Target sequence: MKRTSFNDGEWTAAKFRSFVTGALRTATKRWPPKYKALKNAYIGRQTNEKTGKQAMHYRCAACDNEFVSNDVQVDHTSPAVDPAKGFVSWDVYVDRLFCEASNLQVLCLPCHKEKTAAEKLLRKKKL

Starting binder: QLEGMTADQIYDLAERMFMEYIDAMARAADSDDDDGDDADETVRAFQARMERMYDMAQALANQ

Backbone model:
């Protein structure tokens, strides 16, 4: 059984967890495997069709289309919290959050949105 | 300084500089003193420098 309240009862366990996971996600900002994921998705210089200028492009792992850097982001292929299981433990969360590059991918913004929506549906099936 | 370089040489240099940069960051990008910026923002800032080199190469090609 885990501790259920914090800050003299002002915070639930869920509030405390969100507070700590927020700090840990900030700590991953410069996690070196993210740079490796960006390198792995980088395809080189191409013409940006909207501007006519040369720009660096990346491949989306989901749709396989090519995008300029502002239209992509690094994504955990398996998220730090498994949507089916929820939060298991701090050790599991930290291990999944600070993953190796094999669990990181580059997605275009639309494909990332679709993935996030699908993960939310998995969480709701528990309700 | 890019003096005396052709447009193609400038494009190639920018590509090599980016690949060297991203490899170095993937090995030892940890700097607690450096900032709070994420990897995406850091890479985009370096990319912006390389894309300014592309603009210079394009200007040379138009001369």
């Amino acid at each position: 059984m885990k501790r259920t309240s914090f800050n003299d009862g002002e915070w639930t366990a869920a509030k405390f967890r969100s507070f700590v996971t927020g700090a840990l996600r900030t700590a991953t900002k410069r996690w070196p495997p993210k740079y490796k994921a960006l390198k792995n998705a980088y395809i080189g210089r191409q013409t940006n069709e909207k501007t006519g200028k040369q720009a660096m492009h990346y491949r989306c792992a989901a749709c396989d289309n090519e995008f300029v850097s502002n239209d992509v982001q690094v994504d955990h292929t398996s998220p730090a919290v498994d949507p089916a299981k929820g939060f298991v433990s701090w050790d599991v969360y930290v291990d999944r959050l600070f993953c190796e590059a094999s669990n990181l991918q580059v997605l275009c913004l639309p494909c990332h949105k679709e993935k996030t929506a699908a993960e939310k549906l998995l969480r709701k099936k528990k309700l | 300084q890019l003096e005396g370089m052709t447009a193609d040489q400038i494009y190639d240099l920018a590509e090599r500089m980016f690949m060297e940069y991203i490899d170095a960051m993937a090995r030892a990008a940890d700097s607690d003193d450096d900032d709070g910026d994420d990897a995406d923002e850091t890479v985009r800032a370096f990319q912006a420098r390389m894309e300014r080199m592309y603009d210079m190469a394009q200007a040379l090609a138009n001369q």

The target was an HNH domain-containing protein from an uncultured Caudovirales phage, possibly just one domain of it. The site ran from a helical stretch bearing target Lys29, Arg30, Tyr35 and Lys39, past Tyr42, to strands bearing Arg45 and Lys53 through Tyr58. The binder, 63 residues long, faced it with two helices and their connecting loop. All structures and outcomes here were computed, not measured.

Each round altered several binder residues in the parent, the best design up to then. Changes were carried forward only when their variant became the parent.

Round 1 combined A26V, Q47V and E51F. In the first helix, Ala26 had rested against target Tyr35 and Lys36. In the second, Gln47 had hydrogen-bonded to target Tyr58 and Ser69, and Glu51 to the backbone of target Met56. For this variant, predicted affinity relative to the parent fell steeply. No reliable binding pose emerged, perhaps because valine and phenylalanine side chains cannot form hydrogen bonds.

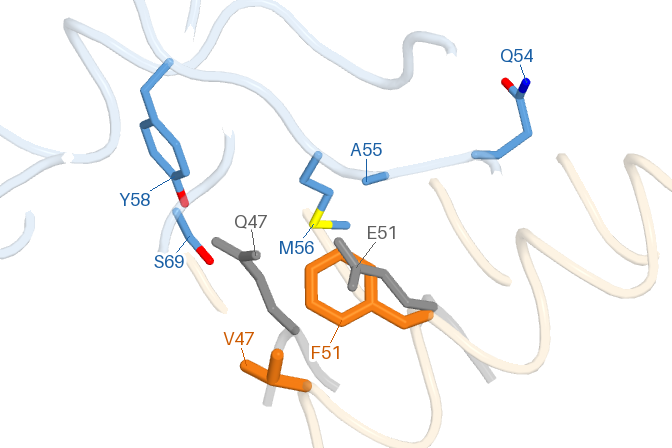
E51F and Q47V overlaid on the parent's pose near target Met56, Tyr58 and Ser69, with old side chains gray, new ones orange and target residues blue. Dashes in these pictures mark polar contacts in a single prediction; the text goes by what most predictions agree on, which may be fewer bonds.

Round 2 made Y11R, D40Q and Q47T. Tyr11, in the first helix, had leaned on target Arg45 and Gln54, Asp40 had grazed target Leu38, and Gln47 had bonded to target Tyr58 and Ser69. Modelled binding worsened greatly, and the pose was uncertain. Arginine may have repelled target Arg45, while threonine probably lacked glutamine's reach.

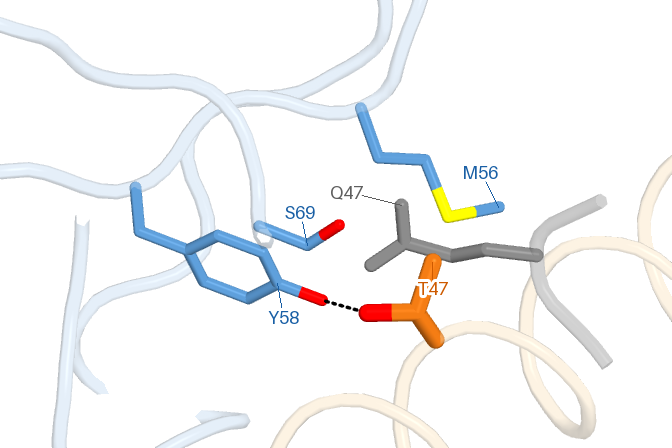
Q47T beside target Met56, Tyr58 and Ser69.

Round 3 brought F18W, A26L, D32Y and M50A. Phe18 and Met50 had met target Met56 from opposite helices, Ala26 had adjoined target Tyr35, and loop residue Asp32 had brushed target Arg30. This form was predicted to grip far less tightly. It found no dependable pose; larger residues at 18 and 26 may have crowded the interface while alanine at 50 left a gap.

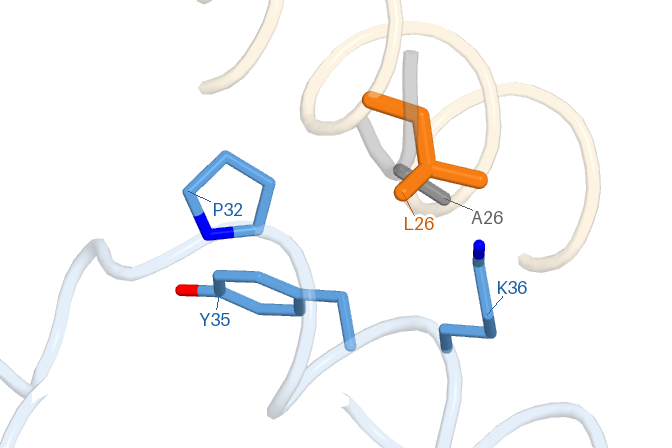
A26L beside target Pro32, Tyr35 and Lys36.

Round 4 tried A26H, D37E, V43W and Q47L. Ala26 and Val43 had flanked target Tyr35, Asp37 had skimmed target Lys29 and Arg30, and Gln47 had bonded to target Tyr58. Predicted affinity dropped sharply, with no credible pose. Two new rings around target Tyr35 may not have fitted.

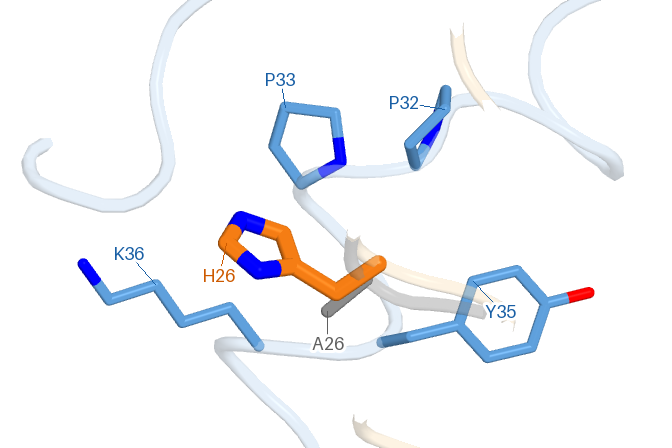
A26H beside target Pro32, Tyr35 and Lys36.

Round 5 introduced Y11F, I22T and D23E along the first helix. Tyr11 had contacted target Arg45, Ile22 had lain against target Tyr35 and Lys39, and Asp23 had formed a salt bridge with that lysine. Computed binding became much worse. Without a trustworthy pose the cause was unclear, though threonine offers less nonpolar surface than isoleucine.

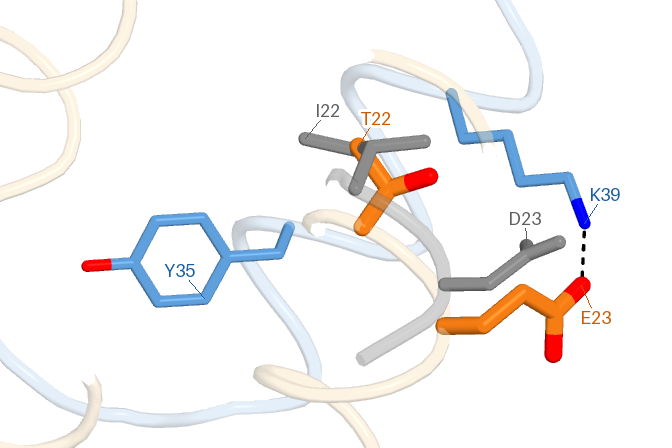
I22T and D23E beside target Tyr35 and Lys39.

Round 6 combined Y11Q, R44Y, Y54T and D55Q. Tyr11 and Tyr54 had both covered target Arg45 and Gln54, Arg44 had bonded to the target backbone at Ser69 and Val72, and Asp55 had grazed target Lys53. The predicted grip was far looser and the pose unresolved. Losing both rings probably removed much of the packing against the target strands.

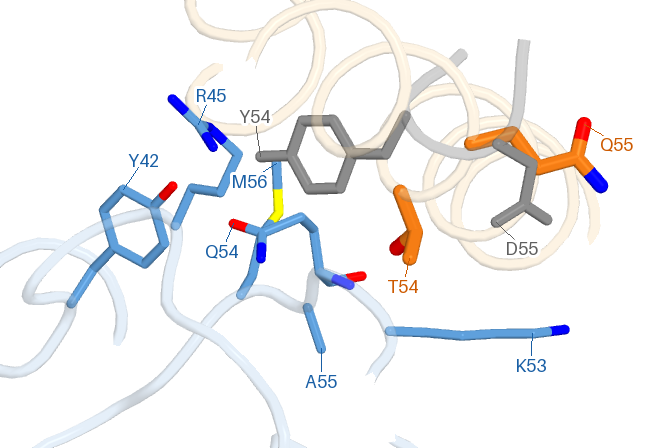
Y54T and D55Q overlaid on the parent's pose near target Arg45, Lys53, Gln54 and Met56.

Round 7 made M25N, A26M, A39D and Q47M. Met25, Ala26 and Ala39 had all touched target Tyr35, and Gln47 had bonded to target Tyr58 and Ser69. Predicted affinity fell far below the parent's, with no convincing pose. Polar residues at 25 and 39 may have suited the target ring poorly, and methionine could not replace glutamine's bonds.

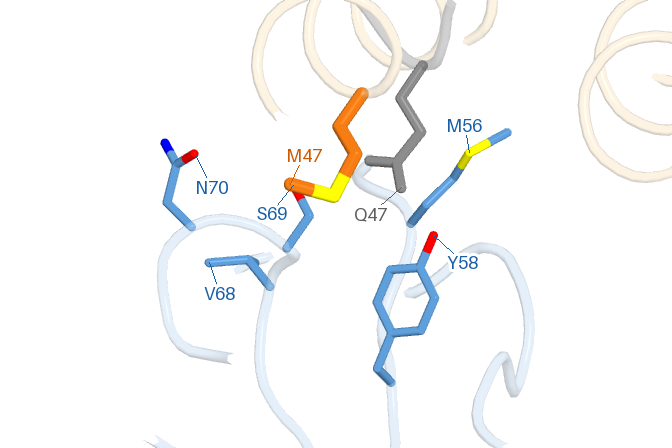
Q47M overlaid on the parent's pose near target Met56, Tyr58 and Ser69.

Round 8 brought F18Y, A29G and M50I. Phe18 had lain against target Tyr42 and Met56, Met50 against target Met56, and loop residue Ala29 had brushed target Arg30, Pro32 and Tyr35. Modelled binding improved, and this variant became the parent. Tyr18 kept the ring contacts and added a hydrogen bond to target Tyr58, a plausible source of the gain, though it was not tested alone. Ile50 still met target Met56, and Gly29 made only slight contact. Elsewhere, Asp55 gained a salt bridge to target Lys53, while Gly36 and Asp38 let go of target Lys29.

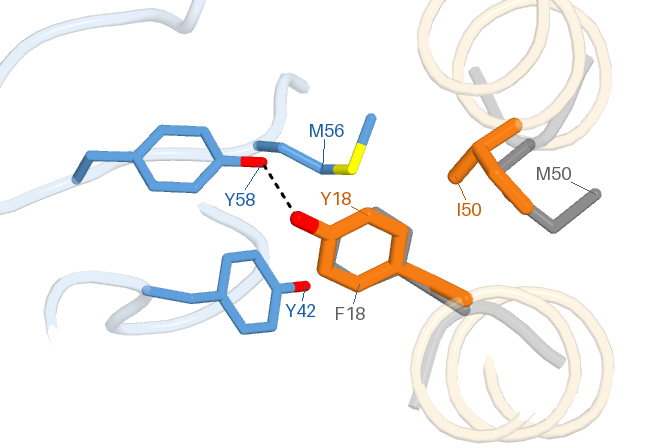
F18Y and M50I beside target Tyr42, Met56 and Tyr58.

Round 9 tried Y18F, A39L, V43F and E51P. Tyr18 had bonded to target Tyr58 and Glu51 to the backbone of target Met56; Ala39 had grazed target Arg30, and Val43 had touched target Tyr35. This form was predicted to hold much less tightly, without a reliable pose. Both hydrogen-bonding groups were gone, and a mid-helix proline may have distorted the binder.

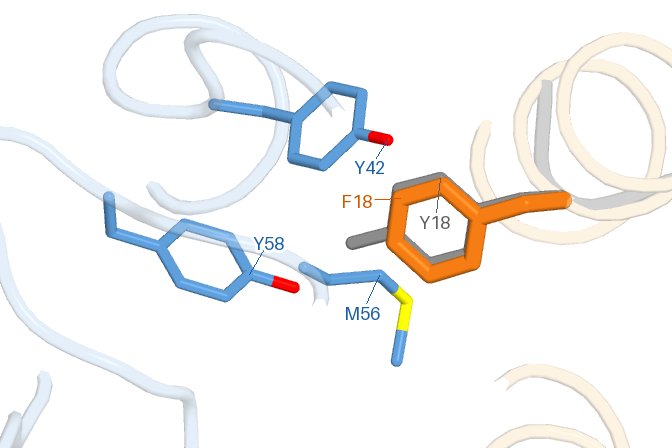
Y18F beside target Tyr42, Met56 and Tyr58.

Round 10 introduced Y18S, D30Y and E51R. Tyr18 had spanned target Tyr42, Met56 and Tyr58, loop residue Asp30 had paired with target Arg30, and Glu51 had bonded to the target backbone. Predicted affinity plunged, and the pose was uncertain. Serine probably could not fill the ring's space, and arginine cannot accept hydrogen bonds as glutamate does.

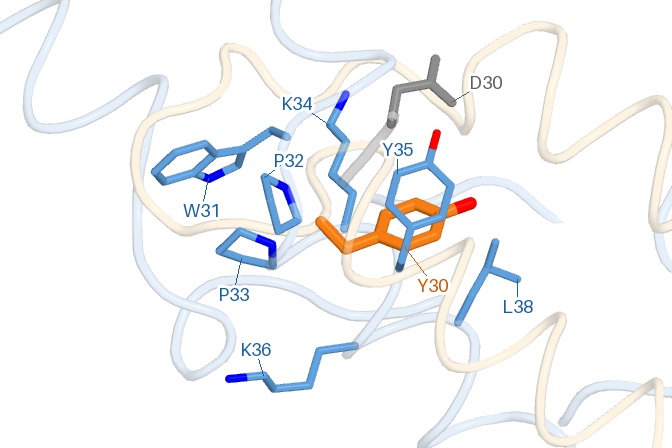
D30Y overlaid on the parent's pose near target Pro32, Lys34 and Tyr35.

Round 11 combined M25F, A26G, A28M and Y54N. Met25 and Ala26 had contacted target Tyr35, Ala28 had skimmed target Pro32, and Tyr54 had stretched across target Arg45 and Gln54 through Met56. Computed binding deteriorated badly, with no dependable pose. Asparagine likely covered too little of the strands, and glycine may have loosened the first helix.

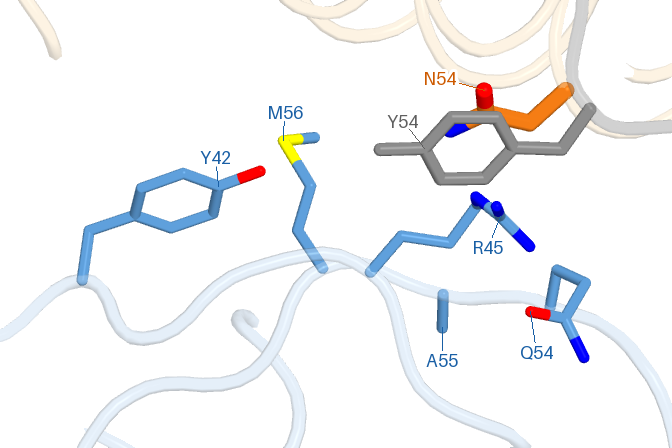
Y54N overlaid on the parent's pose near target Arg45, Gln54, Ala55 and Met56.

Round 12 made D23S, A28D, D30G and A39P. Asp23 and Asp30 had formed salt bridges with target Lys39 and Arg30 respectively, while Ala28 had grazed target Pro32 and Ala39 target Arg30. This form was predicted to grip more tightly and became the parent. Ser23 hydrogen-bonded to target Lys39, Gly30 made a backbone-to-backbone bond with target Arg30, and Pro39 nestled against target Lys29 and Arg30. Asp28 remained peripheral. Asp32 also met target Arg30 and Asp38 paired with target Lys29, although Arg44 lost its bond to target Ser69. Flexible glycine in the loop and proline near the start of the second helix, where it is readily tolerated, may together have seated the loop better.

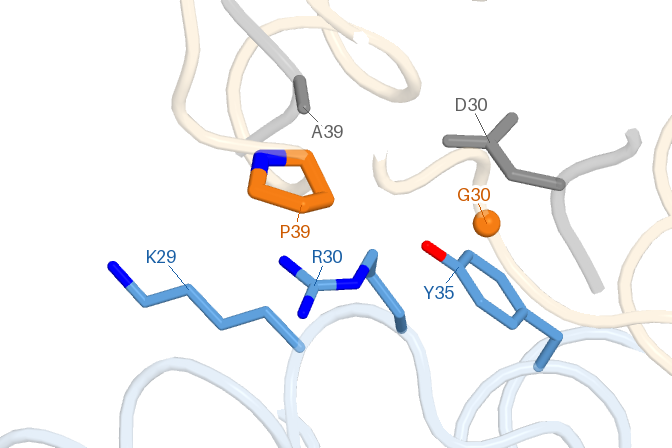
A39P and D30G beside target Lys29, Arg30 and Tyr35.

Round 13 brought Y11F, R27A and I50A. Tyr11 had leaned on target Arg45 and Gln54, Arg27 had brushed target Pro32, and Ile50 had touched target Met56. Predicted affinity fell steeply, leaving no credible pose. As in round 3, alanine at 50 may have left a hollow, though the missing hydroxyl at 11 could also have mattered.

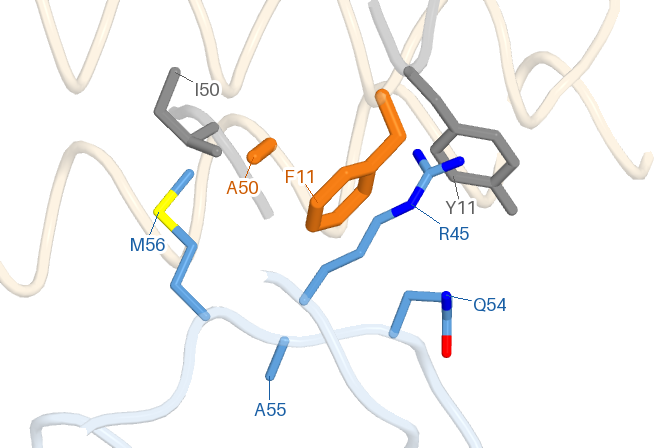
Y11F and I50A beside target Arg45, Gln54 and Met56.

Round 14 tried Y18L, I22Q, P39L and Q58W. Tyr18 had bonded to target Tyr58, Ile22 had lain against target Tyr35 and Lys39, Pro39 against target Lys29 and Arg30, and Gln58 had skimmed target Lys53. Modelled binding worsened greatly, and the pose was unresolved. Losing the ring at 18 and nonpolar packing at 22 may have undermined the first helix's hold.

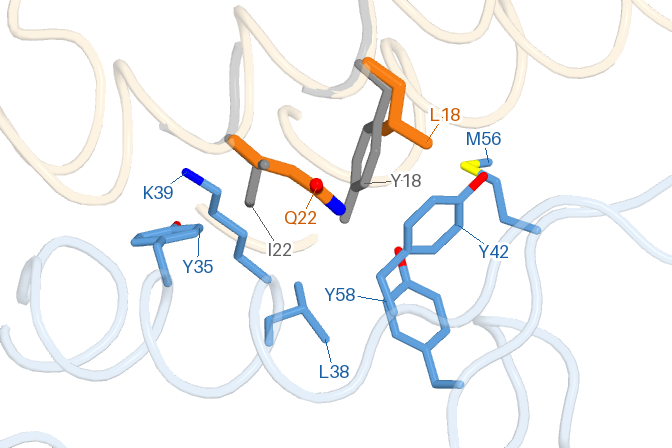
Y18L and I22Q beside target Tyr35, Lys39, Tyr42 and Tyr58.

Round 15 introduced R27Q, Q47S and D55Y. Arg27 had grazed target Pro32, Gln47 had touched target Met56 and bonded to target Tyr58, and Asp55 had paired with target Lys53. The predicted grip was far weaker. Gln27 stayed marginal, Ser47 scarcely reached target Met56, and Tyr55 made no lasting contact. The lost hydrogen bond and salt bridge were the likely causes.

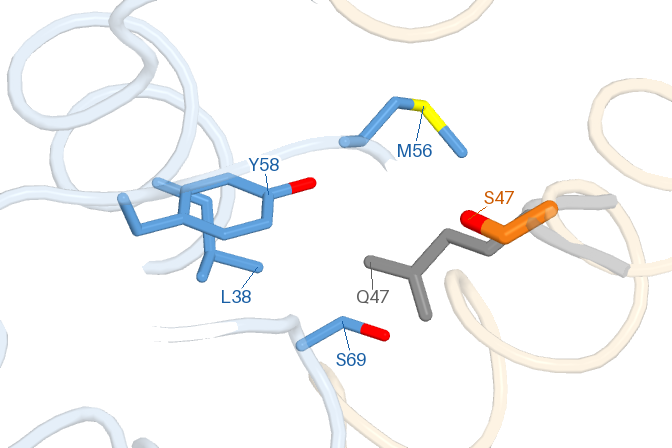
Q47S beside target Met56, Tyr58 and Ser69.

Round 16 combined R27H, P39Q, D40A and Q58N. Pro39 and Asp40 had pressed on target Lys29, Pro39 also on target Arg30, while Arg27 had brushed target Pro32 and Gln58 target Gly52 through Gln54. Predicted affinity fell, though less severely than in the previous round. His27 stayed marginal, Asn58 bonded to the backbone of target Gln54, and Ile22 picked up target Leu38. However, Gln39 and Ala40 made no steady contact, and Gly30, Asp32 and Asp38 lost their hold on target Arg30 and Lys29. The loop's release probably outweighed the gains.

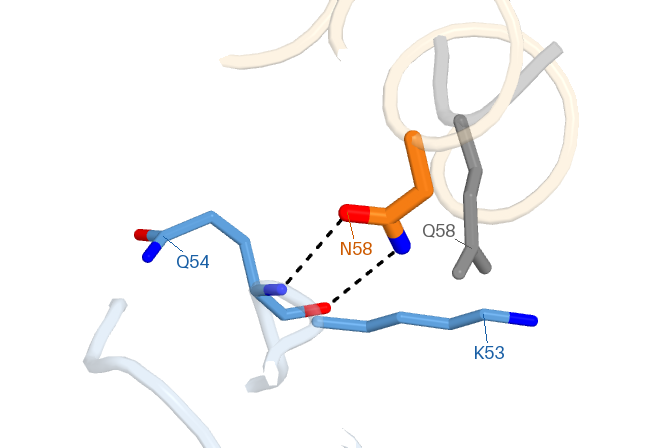
Q58N beside target Lys53 and Gln54, with the parent overlaid on the new pose.

Round 17 made E15R, Y18D, M19R and A26V. Glu15 had hydrogen-bonded to target Tyr42, Tyr18 and Met19 had lain against the same ring, and Ala26 had adjoined target Tyr35. Computed binding became much worse, with no trustworthy pose. The new charges probably disrupted packing around target Tyr42, and Arg19 may have repelled target Lys39.

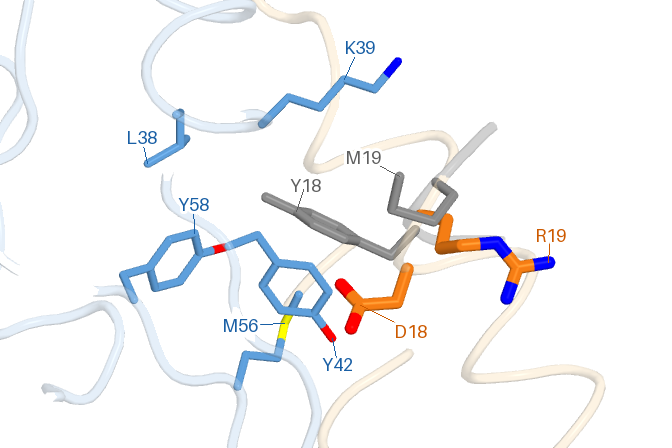
Y18D and M19R overlaid on the parent's pose near target Lys39, Tyr42, Met56 and Tyr58.

Round 18 brought Y11F, I22T, V43T and R44V. Tyr11 had contacted target Arg45 and Gln54, Ile22 and Val43 had flanked target Tyr35, and Arg44 had only grazed target Asn70. This form was predicted to grip far less tightly and had no reliable pose. Two threonines may have made the surface facing target Tyr35 too polar.

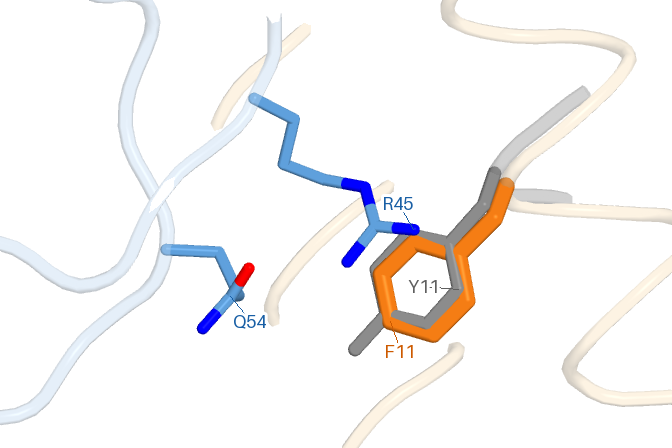
Y11F beside target Arg45 and Gln54.

The best design overall came from round 12 and carried F18Y, D23S, A28D, A29G, D30G, A39P and M50I. It was predicted to bind far better than the starting binder, with a confidently modelled interface.

Final binder: QLEGMTADQIYDLAERMYMEYISAMARDGGSDDDDGDDPDETVRAFQARIERMYDMAQALANQ

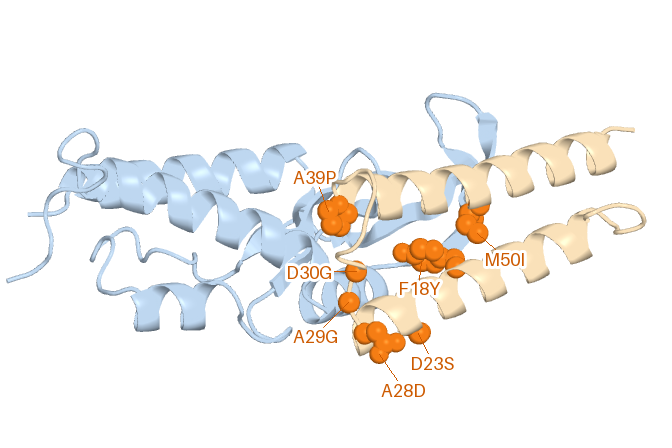
The final complex, with the target pale blue, the binder pale orange and side chains differing from the start as orange spheres.

Because no change was tested alone, the preferences at individual positions remained inferences. The predictions favored nonpolar binder residues around target Tyr35: Ile22, Met25, Val43 and a small Ala26. Around target Tyr42, Met56 and Tyr58, they favored tyrosine at binder position 18, a sizeable aliphatic residue at 50, and hydrogen bonds from Glu15, Gln47 and Glu51. Binder Tyr11 and Tyr54 covered target Arg45 and Gln54, while Asp55 and Ser23 met target Lys53 and Lys39. Against target Lys29 and Arg30, the favored arrangement was a loop with Gly30, Asp32 and Asp38, followed by Pro39 and Asp40.

Every variant that replaced binder Tyr11, Ile22, Ala26, Val43, Gln47, Glu51 or Tyr54 was predicted to bind far worse. The predictions also argued against alanine at 50, a nonaromatic residue at 18, and new positive charges near this lysine- and arginine-rich site.